The starting design is a nanobody (VHH) modelled against a DUF3143 domain-containing protein from Prochlorococcus, with its CDR2 and CDR3 loops resting on the target's strands.

Target sequence: MFPSDTPINQHSLQALELWLKDLGATQDIENLSKWNLLLSNWNATIVFEQDDLSVIWESGGKLTKRLFSYCINREDIENAILQGP

Starting nanobody: EVQLLESGGGEVQPGGSLRLSCAASGFTVSNYGMSWYRQAPGKQREWVSYILTANTTFYAESVKGRFTISRDNAKNTLYLQMSSLRAEDTAVYYCAKLDESETEYEVEDAPDVWGQGTLVTVKP

Predicted starting complex, target first:
């Protein structure tokens, strides 16, 4: 596994998939760019888009979207996902 | 000029189906997040569905499993397929283009262009 302070864009696809699997996310069968992560306070959807990584948090019928540059370190994105909106 | 025009509304029996269309002009539908909202008489507008540029879709809990958002990029048109309609689905339905200029936003507050709406009435 790459060091956690490695930018997302320096990971292999397999490393990113392992990272998300180890975080507890499940990959969508029909859209391989989409990952779903159930957290205690919200449901998070993580989407690898062309220019950025999108995270959508759902809680109480509200959706909040945040965009992350692929140049950001994996640990920083992970912490942001787990902290929530 | 950016414009959105909804169509396909009408009266339907409970359990019925309708497909709403939203024809876009002045921009390319596939380059933006797109959404459907609805407003029932006497209620605040509520979010119904959202589609990302990557075609990932999201739905309000009240419509999951019954409504499907999609788009046809060749026709520059957004769709909402509604099935198993209920009286509580009666509303004016609006399509919207999202303003994604910020890196973090609530989806409900993101629209920058709205259509005029199309009325869906589900008979009691």

Residues are numbered sequentially along each chain, not by an antibody scheme. In CDR3, Thr103, Tyr105 and Val107 form backbone hydrogen bonds with target Leu67, Lys65 and Leu63, much like an added strand. Binder Glu100 and Glu108 make salt bridges to target Lys65 and Lys62, and Glu104 lies against target Arg66. In CDR2, Leu52 touches target Lys65, Thr56 meets target Lys34 and Val47, and Phe58 covers target Thr45, Ile56 and Leu63.

All structures and binding effects here are computed, and only experiments could confirm them. Each variant is built on and compared with the reference, the best design so far.

Upon F58L/E104W/Y105F, the complex is predicted to form more readily. Leu58 keeps target Thr45 and Ile56 but gives up Leu63. Trp104 still lies against target Arg66 and also reaches Pro85, while Phe105 holds target Lys65 as the tyrosine did. The broad indole ring plausibly buries more surface, though this comparison cannot divide the credit. The variant becomes the reference.

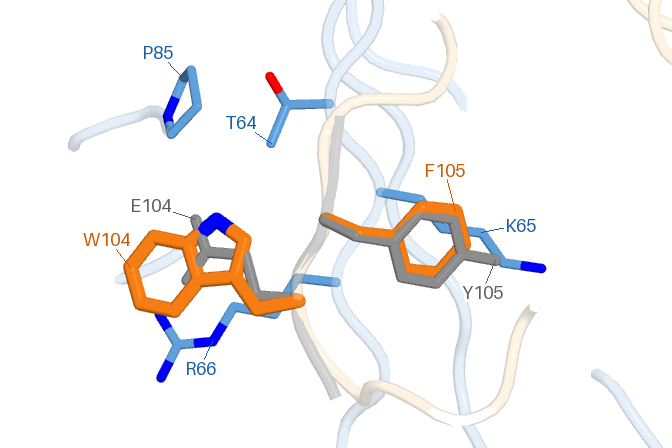
E104W and Y105F beside target Thr64, Lys65, Arg66 and Pro85, with old side chains gray, new ones orange and target residues blue. These views use one predicted model apiece and draw its polar contacts as dashes; the text counts only contacts that most of the models share.

Should T56V be made, recognition of the target is expected to improve. This CDR2 position loses a hydrogen bond to target Asn31 but stays against Lys34 and Val47. Valine has a methyl where threonine has a hydroxyl, which may better suit those neighbours' hydrocarbon surfaces. Val56 is carried forward.

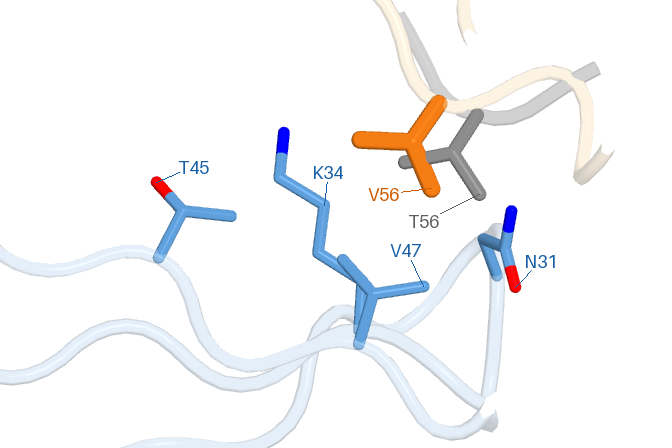
T56V among target Asn31, Lys34, Thr45 and Val47.

L52D against the reference gives the reference a large predicted advantage. Leu52, now resting on target Val47 and Ile56, becomes an aspartate that bridges to target Lys65 but approaches the like charge of Glu49. Repulsion and lost hydrophobic contact may outweigh the salt bridge in this background.

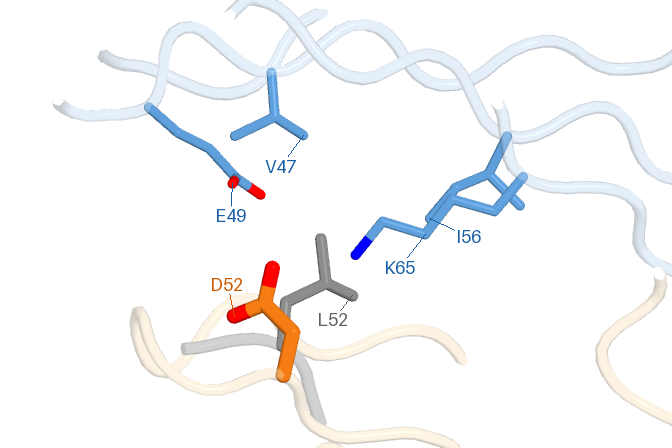
L52D with target Val47, Glu49, Ile56 and Lys65.

The short version for V56I is that binding is predicted to be worse. Isoleucine retains target Lys34 and Val47 and also touches Asn31. Extra contact need not mean a better fit, and the longer side chain may crowd this spot. Valine stays.

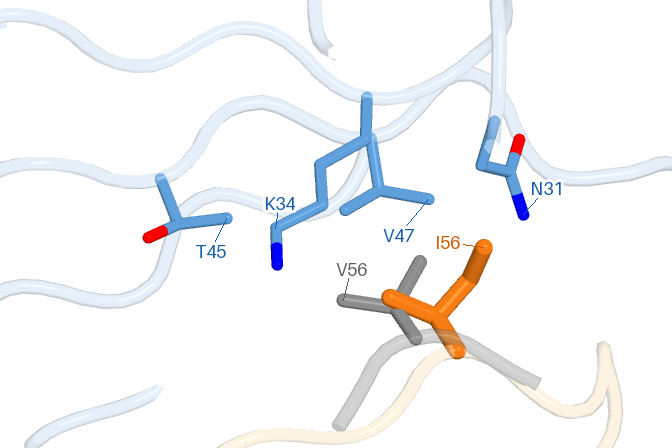
V56I among target Asn31, Lys34, Thr45 and Val47.

Predicted affinity for the W104E variant goes down sharply. The restored glutamate touches target Arg66 but no longer reaches Pro85. This reversion isolates position 104, and suggests that a broad ring serves better beside the arginine than an opposite charge does.

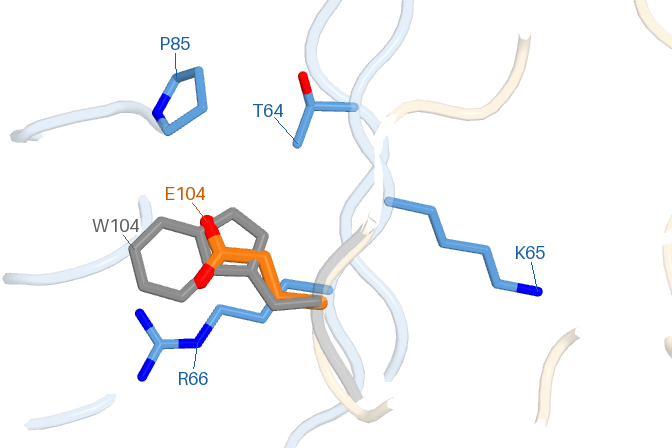
W104E beside target Thr64, Lys65, Arg66 and Pro85.

E102L seems to hurt modelled binding. Either side chain at this CDR3 position only grazes target Leu67, so the contacts do not explain the loss.

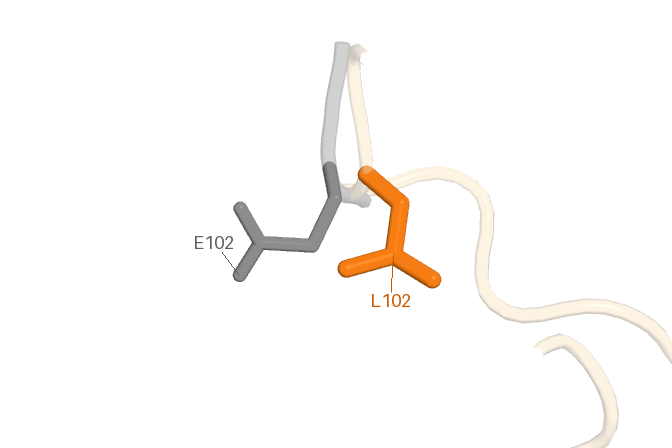
E102L, with no target residue near enough to be drawn.

Upon Y50L, the complex is expected to form less readily. Tyr50 in CDR2 hydrogen-bonds to target Lys65, whereas leucine merely brushes target Leu63. It probably lacks both the reach and the polar tip that make tyrosine useful here.

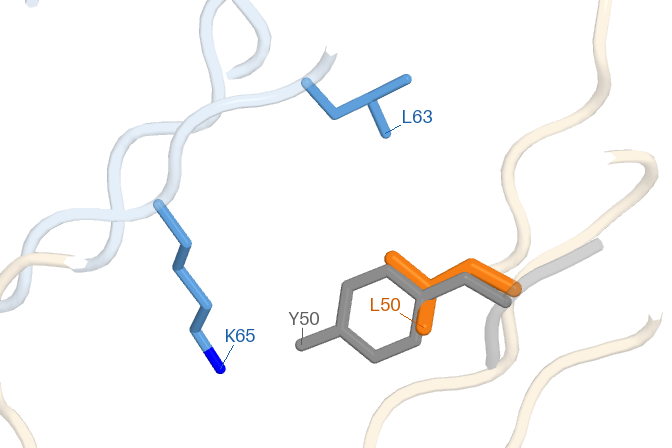
Y50L near target Leu63 and Lys65.

Should E100F/W104Q be made, predicted recognition deteriorates severely, and the nanobody cannot be placed reliably. The mutations remove the acid that pairs with target Lys65 and the ring that covers target Arg66 and Pro85. Either loss could matter.

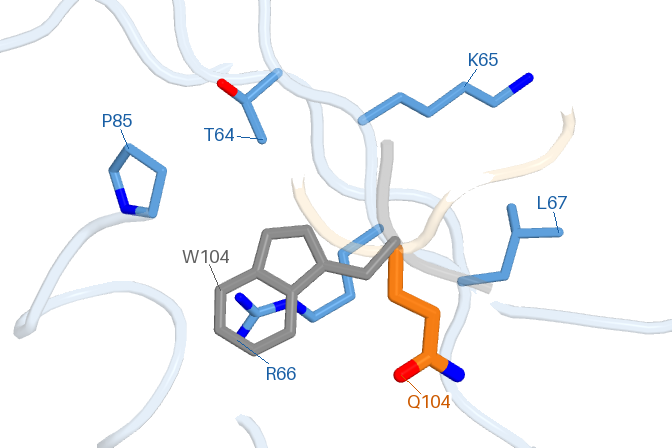
W104Q with target Thr64, Lys65, Arg66, Leu67 and Pro85.

A54D/W104E against the reference favors the reference by a wide predicted margin. Ala54 in CDR2 touches target Glu49, so aspartate brings like charges together, although it also bridges to target Lys65. Glu104 keeps target Arg66 and trades Pro85 for contact with Leu67, including a hydrogen bond to its backbone. The pose shifts, and binder Tyr50 loses its bond to target Lys65. Since W104E is already costly alone, the share due to A54D is unclear.

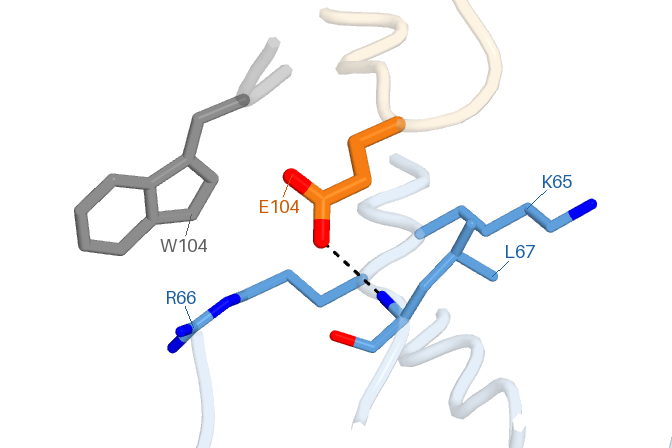
W104E near target Lys65, Arg66 and Leu67, with the old binder laid onto the new pose.

In short, T57I is predicted to bind better. Both residues at this CDR2 position only skim target Lys34, so the benefit may be indirect. Binder Trp47, in the framework, gains a hydrogen bond to the backbone of target Gly61, and binder Thr53 takes over the bond to target Lys65 from Tyr50, which now leans on target Leu63. Binder Val56 loses touch with target Lys34. Ile57 joins the reference.

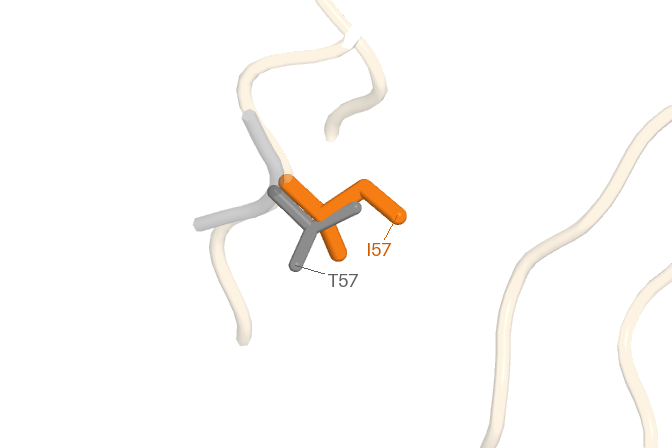
T57I, with no target residue close enough to be drawn.

Predicted affinity for the N55S/T103W variant falls steeply, and no dependable pose emerges. Asn55 in CDR2 has only glancing contact with target Asn31, while Thr103 rests on target Leu67 and pairs with its backbone. A bulky tryptophan might disrupt that pairing, but neither mutation is tested alone.

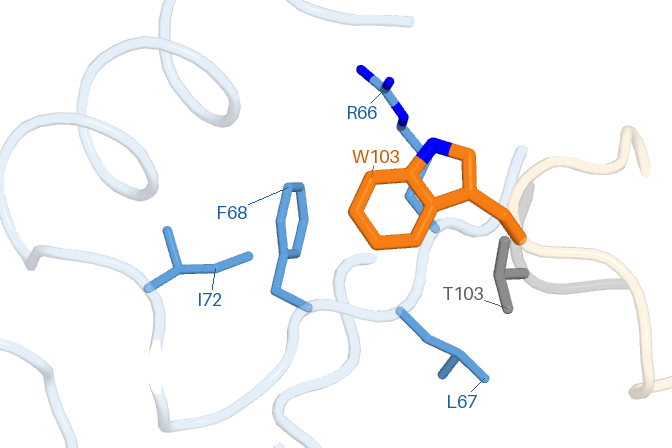
T103W with target Arg66, Leu67, Phe68 and Ile72.

L52D, now made alongside Ile57, seems to hurt computed binding. Leucine's contact with target Ile56 gives way to the same mixture of attraction to Lys65 and repulsion from Glu49. Binder Tyr50 regains its bond to target Lys65, while binder Trp47 and Thr53 lose their new hydrogen bonds. The reference is unchanged.

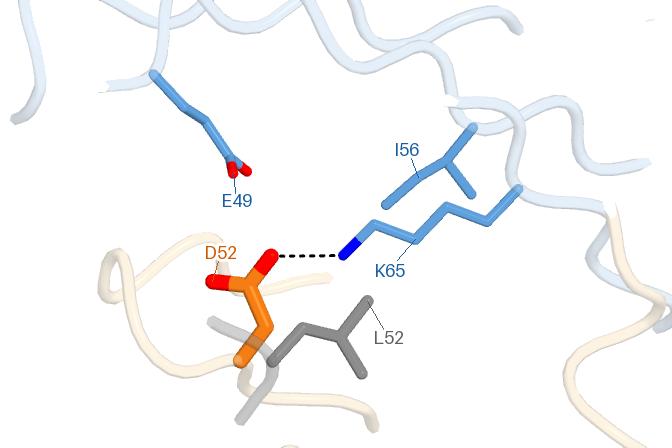
L52D near target Glu49, Ile56 and Lys65.

Upon W104Y, the complex is predicted to form about as readily. Tyrosine keeps target Arg66 and adds Thr64 and Pro85, which tryptophan does not contact in the current reference. Another aromatic ring apparently does the same job, and Trp104 is retained.

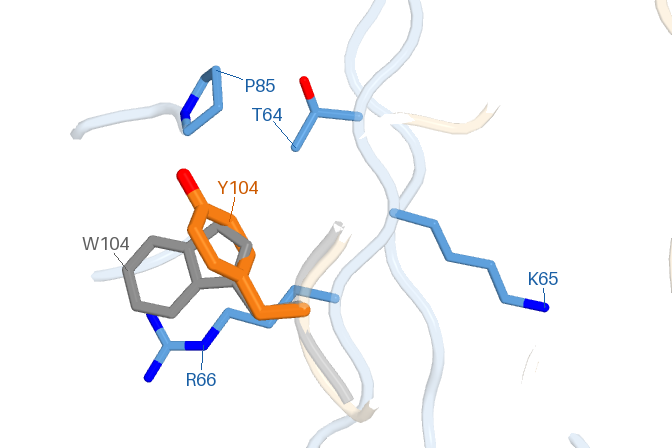
W104Y beside target Thr64, Lys65, Arg66 and Pro85.

Should T53R/E100W be made, recognition is expected to deteriorate greatly, with no trustworthy placement of the binder. Target Lys65 loses both its hydrogen bond from binder Thr53 and its salt bridge from binder Glu100, and the incoming arginine could repel it. The two effects cannot be separated here.

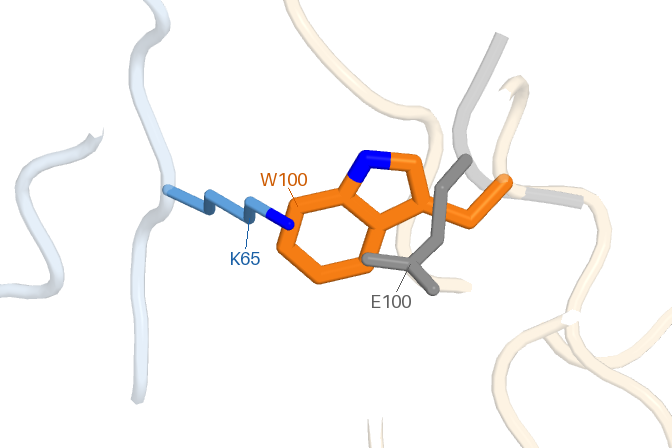
E100W near target Lys65, with the variant laid onto the earlier design's pose.

L52D/P111I against the reference gives the predicted advantage to the variant. Asp52 again leaves target Ile56 to sit between Lys65 and Glu49, and position 111 in CDR3 has no stable target contact before or after. Binder Tyr50 engages target Ile56 and Lys65, and binder Trp47 meets target Glu58. The hydrogen bonds from binder Trp47 and Thr53 disappear, as does the contact of binder Leu58 with target Leu63.

Because L52D alone loses to this same reference, P111I appears to make the difference, independently or together with Asp52. The contacts do not show how, though replacing proline might let the loop settle differently. Both mutations are carried forward.

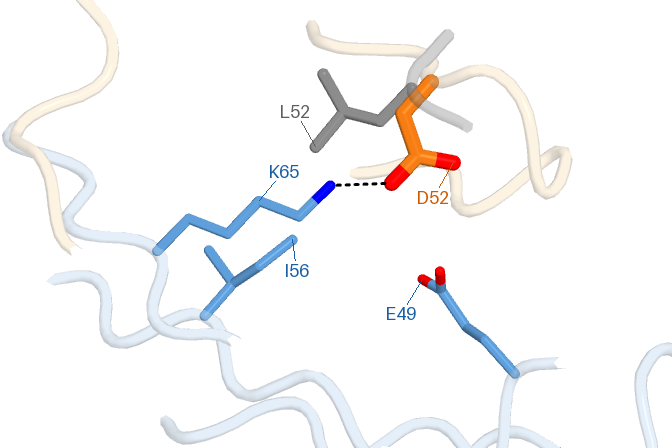
L52D with target Glu49, Ile56 and Lys65.

The short version for W104E/F105Y is weaker predicted binding. Glu104 adds a salt bridge to target Arg66, and Tyr105 preserves phenylalanine's contacts with target Lys65. Nearby, however, binder Thr103 and Glu106 lose their packing against target Leu67 and Lys62, hinting at a looser CDR3.

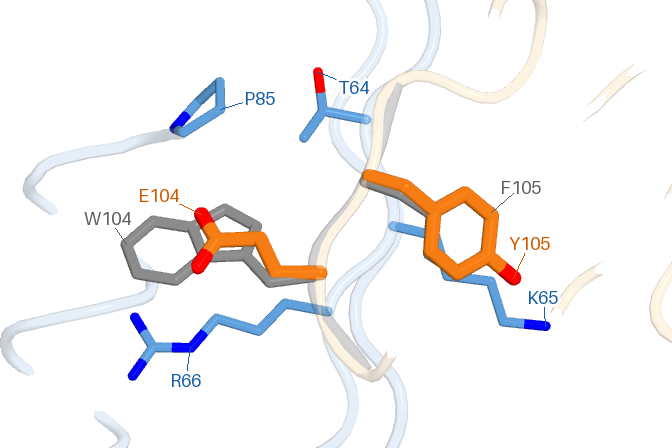
W104E and F105Y beside target Thr64, Lys65, Arg66 and Pro85.

Predicted affinity for W104E alone goes down. The salt bridge to target Arg66 forms again, and binder Thr103 again stops resting on target Leu67. The loss therefore does not require F105Y, and charge pairing seems a poor substitute for the ring.

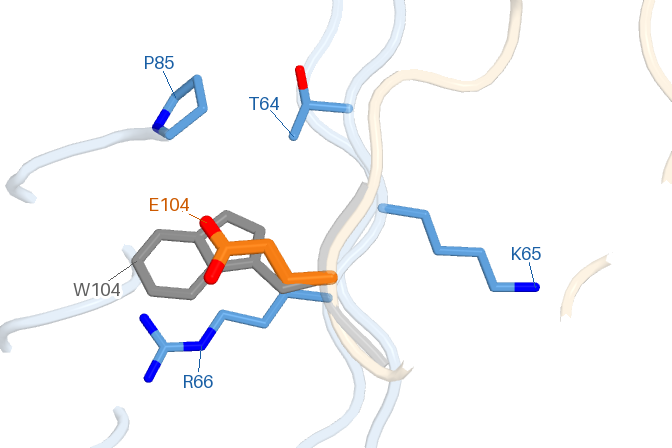
W104E with target Thr64, Lys65, Arg66 and Pro85.

The best design overall carries L52D/T56V/T57I/F58L/E104W/Y105F/P111I. Its interface is modelled with confidence, and it is predicted to bind far better than the start.

Final nanobody: EVQLLESGGGEVQPGGSLRLSCAASGFTVSNYGMSWYRQAPGKQREWVSYIDTANVILYAESVKGRFTISRDNAKNTLYLQMSSLRAEDTAVYYCAKLDESETWFEVEDAIDVWGQGTLVTVKP

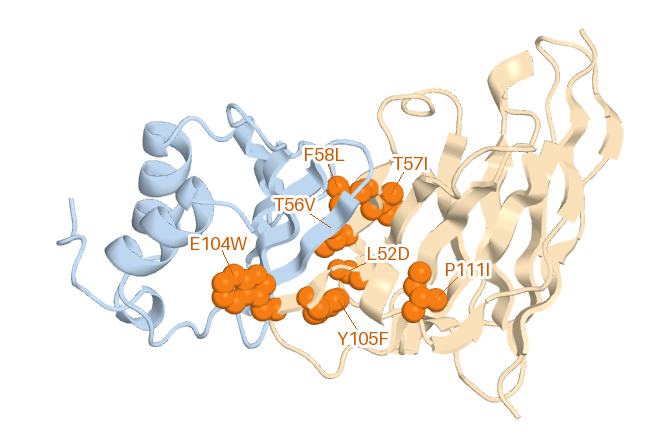
The final complex, with the target pale blue, the binder pale orange and side chains that differ from the start as orange spheres.

For this target, the predictions favor a CDR3 whose positions 103, 105 and 107 pair with the backbone of target Leu67, Lys65 and Leu63, with tryptophan or tyrosine at 104 against target Arg66. In CDR2 they favor Tyr50 reaching target Lys65, a compact valine at 56 on target Val47, and isoleucine at 57. Binder Leu58 covers target Thr45 and Ile56, and binder Glu106 pairs with target Lys62, though neither is tested alone. Aspartate at binder position 52 is favored only in company with Ile111.

On the binder, the predictions argue against glutamate at 104, isoleucine at 56, and leucine at 50 or 102. Bulky aromatics at 100 or 103 and an acid at 54 also deserve caution, although that evidence comes only from combined mutations. Above all, a new salt bridge is not enough to improve predicted binding here when it displaces a well-placed aromatic or hydrophobic side chain.